A binder for this site has to satisfy two kinds of chemistry at once: it must cover aromatic and methionine side chains while finding partners for the charges and backbone groups that lie among them. The site belongs to UDP-4-amino-4,6-dideoxy-N-acetyl-beta-L-altrosamine N-acetyltransferase from Bacillaceae. None of these binders has been made or assayed, so every structure and outcome is a prediction.

The target sequence is: MSIFNRVMLKDMTEADLPLVLSWRNKDHVRNMMYNNDIITIEQHVKWFETIQKSPTSLAKVFYVDERPYGVVNIHQIDHNNYTCEWGIYIGEENTPAGLGTVMGYLAIQYIFYELRLKKIHAEVLAFNQQSYYYHKKMGFEQKDVLKKHIRPDGTFIDTIVFSLTITQWEQQREAIQTKIEQKFKENHLQ

The starting minibinder, 63 residues long, is: MTKEEIVARLEEYREIFPGNAALEEMRKRVEEHAEQESTPEENEEMARAVDRAFWRQQGPPQQ

The binder's first helix and the following loop lie against target Q43, K46 and T50. Its third helix spans target W47, H75 and E85, and its C-terminal tail reaches target I88 and S131. Each design is built on and compared with the reference, the best design up to that point.

The first design combines P60G and Q63I, and is classed as affinity-enhancing by prediction. Binder I63 keeps the main-chain hydrogen bond to target I88 and gives up one to S131, resting instead against both residues as well as Y134. Binder G60 only grazes target G87, where the proline sat. A more hydrophobic tip or a more flexible tail could be responsible, and both mutations enter the reference.

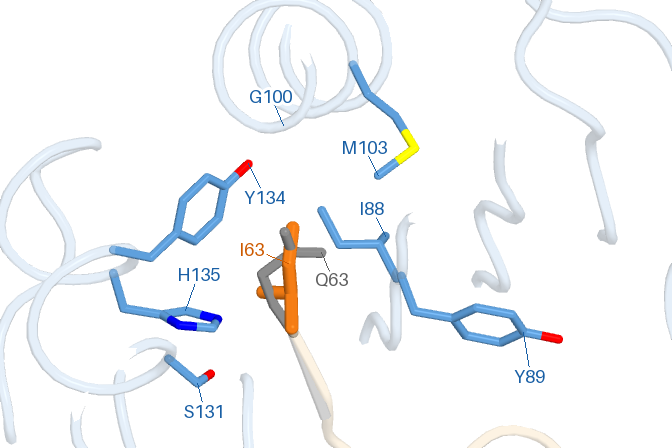
Q63I near target I88, Y89, S131 and Y134, with the old side chain gray, the new one orange and target residues blue. Only one of the repeated predictions is pictured each time, with dashes for its possible hydrogen bonds; the text follows the consensus of the predictions, so the two can differ.

Carrying F17S and G60N, the binder is predicted to underperform the reference by a wide margin. Binder F17 covers target Q43 and W47, whereas serine hardly reaches Q43, and the third helix loses two backbone hydrogen bonds to W47. Binder N60 is as loosely engaged as the glycine. The missing ring is a plausible cause, though this pair cannot isolate it.

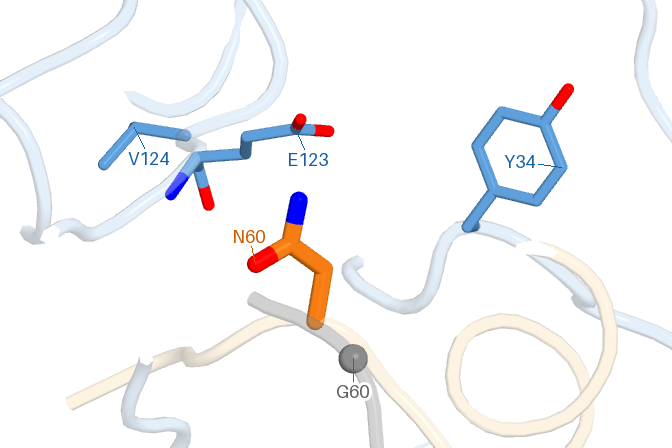
G60N beside target Y34, E123 and V124.

Against the target, A21Q makes for essentially unchanged predicted binding. Either side chain at this second-helix position leans on target I150, so the added amide seems to offer little. The reference keeps alanine.

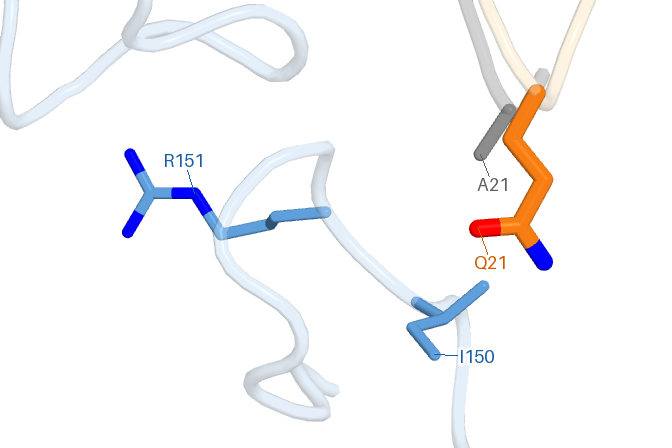
A21Q beside target I150 and R151.

The computed classification for Q62A is affinity-enhancing. In the reference, this tail glutamine lies against target M33 and Y89. Alanine gives up those contacts, keeps a backbone hydrogen bond to target S131 and adds one to the main chain of E123. A small side chain probably lets the tail settle closer, and the mutation is carried forward.

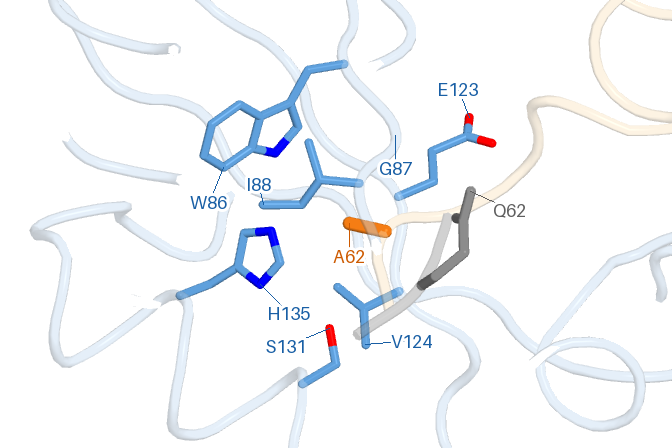
Q62A among target I88, E123, V124 and S131.

With R52H and G60N, the binder falls short of the reference in modelled binding. Binder R52, on the third helix, forms salt bridges with target E85 and E123; the shorter, mostly neutral histidine replaces them with a hydrogen bond to E85. Binder N60 gains hydrogen bonds to the backbone of target W86 and E123, while contacts with W47 are lost elsewhere. New hydrogen bonds need not mean a net gain, and neither mutation is kept.

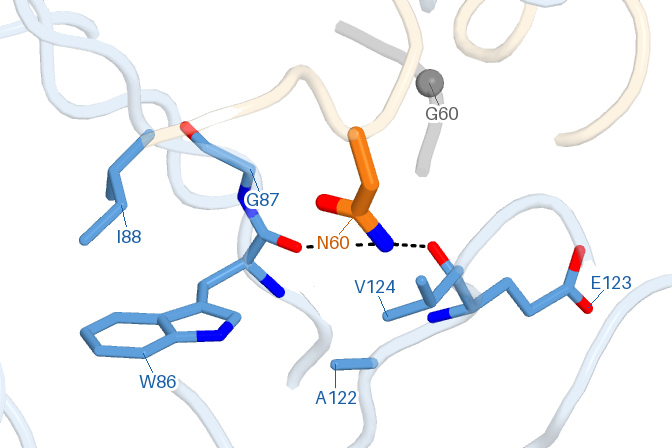
G60N near target W86, G87 and E123, with the old binder laid onto the new pose.

F54Y makes for a worse binder in the prediction. This third-helix ring still lies on target W47 and T50, and its new hydroxyl bonds to T50. However, the backbone hydrogen bonds to W47 disappear, and binder Y13 and F17 lose hold of T50 and W47, respectively. Accommodating the hydroxyl appears to disturb the whole aromatic cluster.

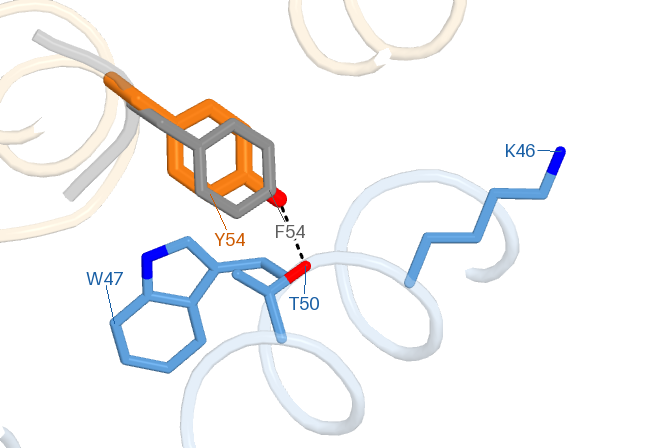
F54Y beside target K46, W47 and T50.

The pair A62Y and I63A is predicted to be affinity-reducing. In the current reference, binder I63 nestles among target V29, M32, M33 and Y89; alanine touches I88 and Y134 instead. Binder Y62 reaches target M32 and bonds to the I88 backbone, but loses the bonds to E123 and S131. Moving bulk from the tip to its neighbour seems to suit the site poorly, though either mutation could carry the cost.

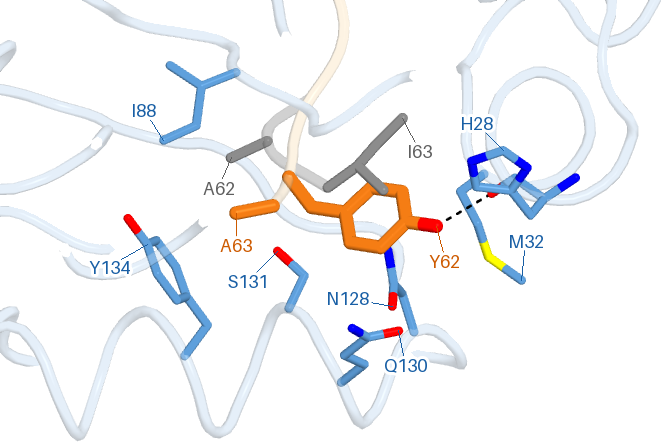
A62Y and I63A among target M32, I88, S131 and Y134.

The design carrying R56P is expected to bind far less well than the reference. Binder R56 lies against target Y34 and pairs with E123, whereas proline meets M33 and Y89 in a shifted pose. Proline lacks the amide hydrogen that a helix uses, so distortion of the third helix is a reasonable explanation.

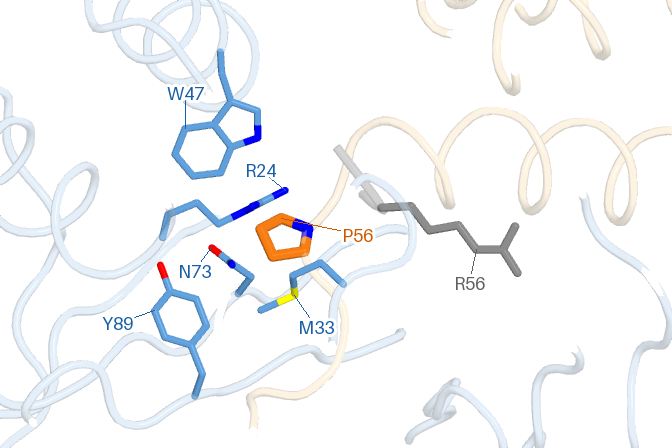
R56P near target M33, W47 and Y89, with the old binder laid onto the new pose.

Against the target, F54R makes for a much worse predicted binder. Arginine keeps contact with target T50 but abandons W47, and binder Y13 and F17 again lose contacts. A flexible, charged chain is apparently a poor substitute for a flat ring beside the target's tryptophan.

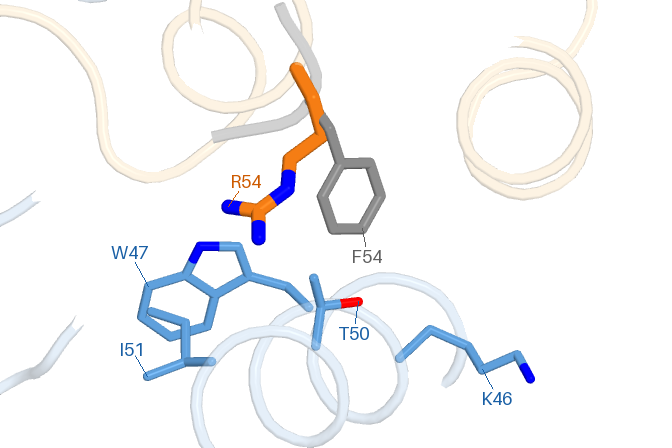
F54R beside target K46, W47, T50 and I51.

F17L is computed to be strongly affinity-reducing. Where this loop phenylalanine rests on target Q43 and W47, leucine merely brushes N35 and Q43, and binder F54 and W55 lose their backbone bonds to W47. Hydrophobicity alone seems insufficient; the ring's reach and shape probably matter.

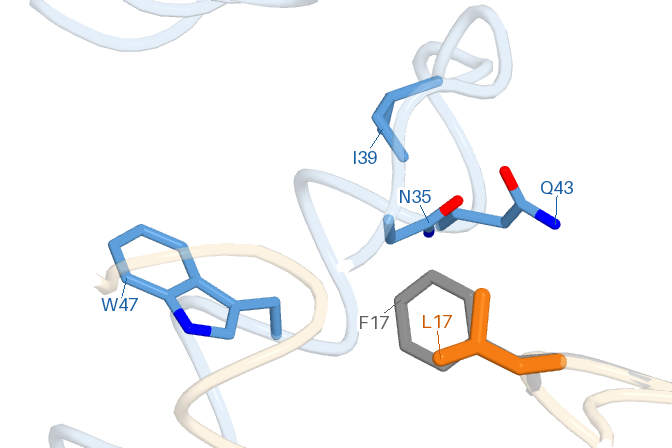
F17L among target N35, I39, Q43 and W47.

Carrying R56E, the binder outperforms the reference in predicted binding. Glutamate stays against target Y34 but gives up the salt bridge to E123, which binder R52 still engages. On the second helix, binder A21 gains a main-chain bond to target P152, and binder A22 and E25 take over its contact with target I150. The local contacts do not explain the gain, but the result suggests that proline's cost here went beyond a lost charge. This design becomes the reference.

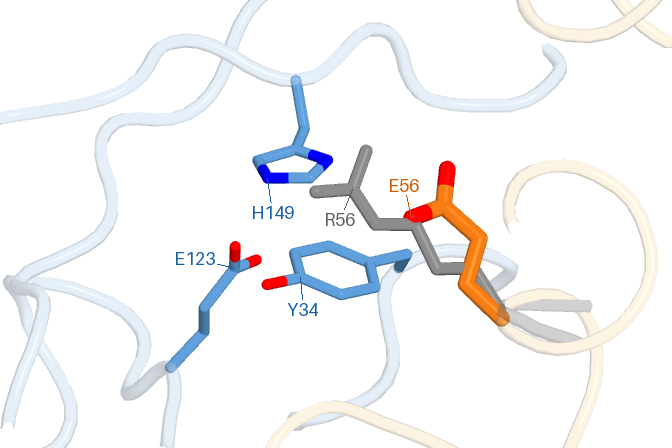
R56E beside target Y34, E123 and H149.

Together, W55F and A62Q make for weaker modelled binding. On the third helix, F55 retains the tryptophan's contacts with target W47, N73 and H75 and adds target I51 and S57. Binder Q62 touches target M33 but loses the backbone bonds to E123 and S131, while binder I63 leaves target V29, M32 and M33. This fits the earlier preference for alanine, although W55F may contribute.

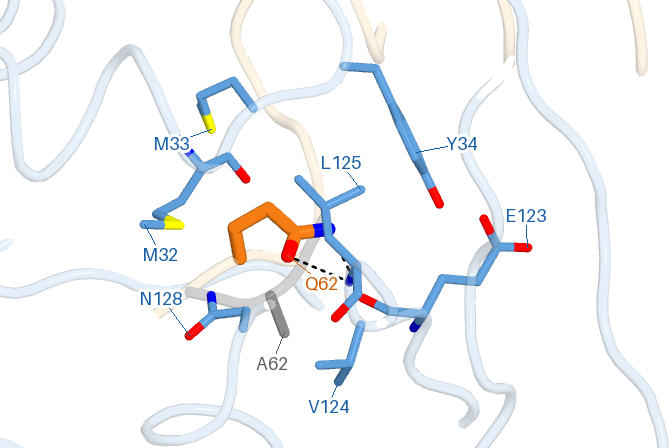
A62Q among target M32, M33, E123 and V124.

R52F is classed as affinity-reducing by prediction. The ring finds target H75, Q76 and H149, and removes a positive charge from the vicinity of target K147. It also forfeits the salt bridges to E85 and E123, which appear to be worth more.

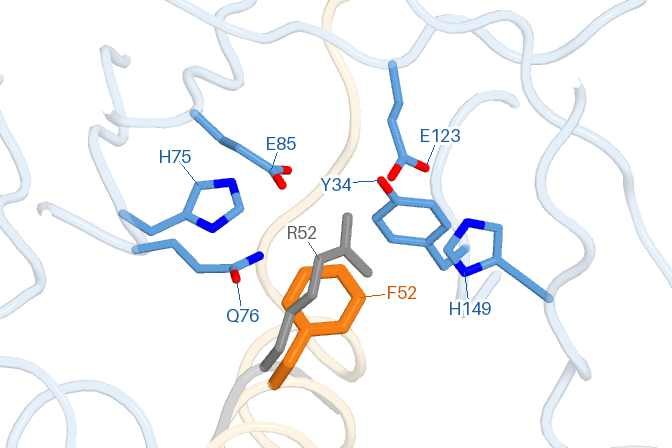
R52F among target H75, Q76, E85, E123 and H149.

With P61A, the binder is expected to underperform the reference. This tail proline fits against target M33, Y34, E123 and L125, whereas alanine makes only glancing contacts, and binder A62 loses its bond to target S131. The ring may supply both surface and a restraint that positions the tail.

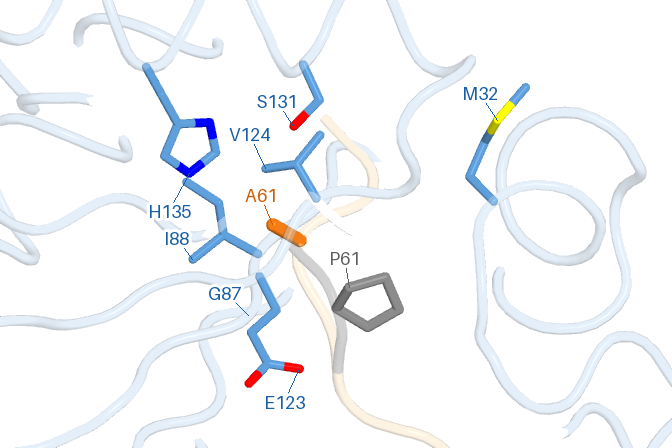
P61A near target M32, G87, E123 and S131.

Against the target, A21P leaves predicted binding about the same. Proline touches target I150 and P152 but loses alanine's main-chain bond to P152, and binder A22 and E25 come away from I150. Gains and losses may cancel, and the reference stands.

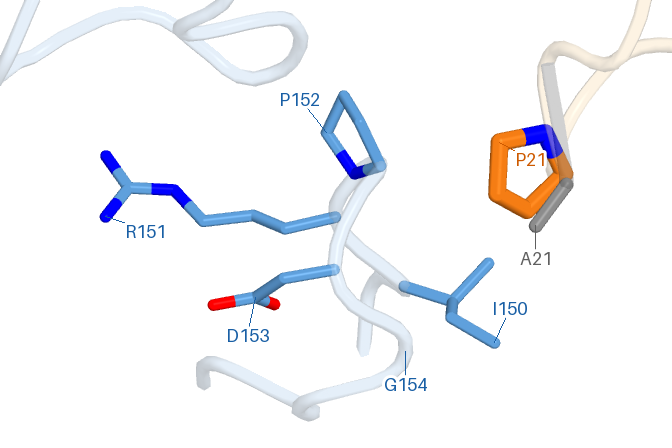
A21P beside target I150, R151 and P152.

The computed classification for W55S is strongly affinity-reducing. Tryptophan spans target W47, N73 and H75, while serine holds no lasting contact. Binder F17 and F54 also lose interactions with W47, suggesting that the large ring helps seat its neighbours.

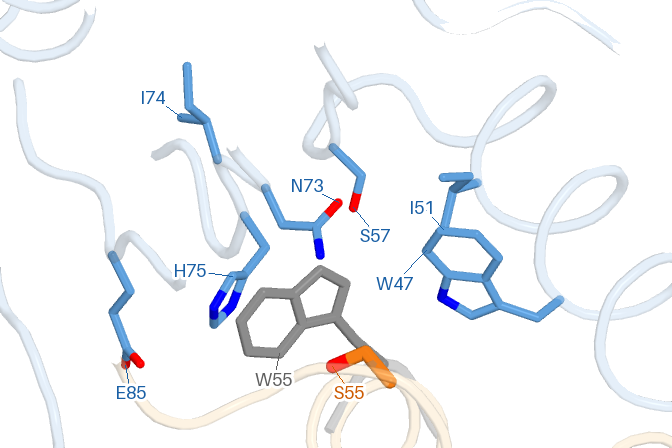
W55S among target W47, I51, N73 and H75.

The best design overall carries R56E, P60G, Q62A and Q63I. It is predicted to bind far better than the start, through a confidently modelled interface.

Its sequence is: MTKEEIVARLEEYREIFPGNAALEEMRKRVEEHAEQESTPEENEEMARAVDRAFWEQQGGPAI

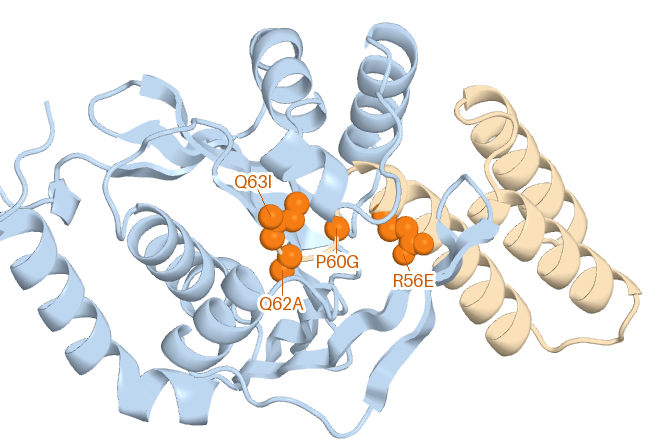
The final complex, with the target pale blue, the binder pale orange and side chains that differ from the start as orange spheres.

The predictions favor an aromatic cluster around target W47: phenylalanines at binder positions 17 and 54, and a large ring at 55, where tryptophan is the best-supported choice. Removing any of these rings is very costly, and even an added hydroxyl at 54 hurts. They also favor arginine at binder position 52, facing target E85 and E123, but glutamate over arginine at 56, where proline should be avoided. Binder position 21 accepts alanine, glutamine or proline about equally.

In the binder's tail, the favored pattern is proline at 61, a small residue at 62 whose backbone can bond to the target, and isoleucine at 63 against target V29, M32, M33 and Y89. Glycine at 60 accompanies that isoleucine, and their separate contributions remain unresolved. Bulk at 62 and trimming of the proline at 61 are best avoided.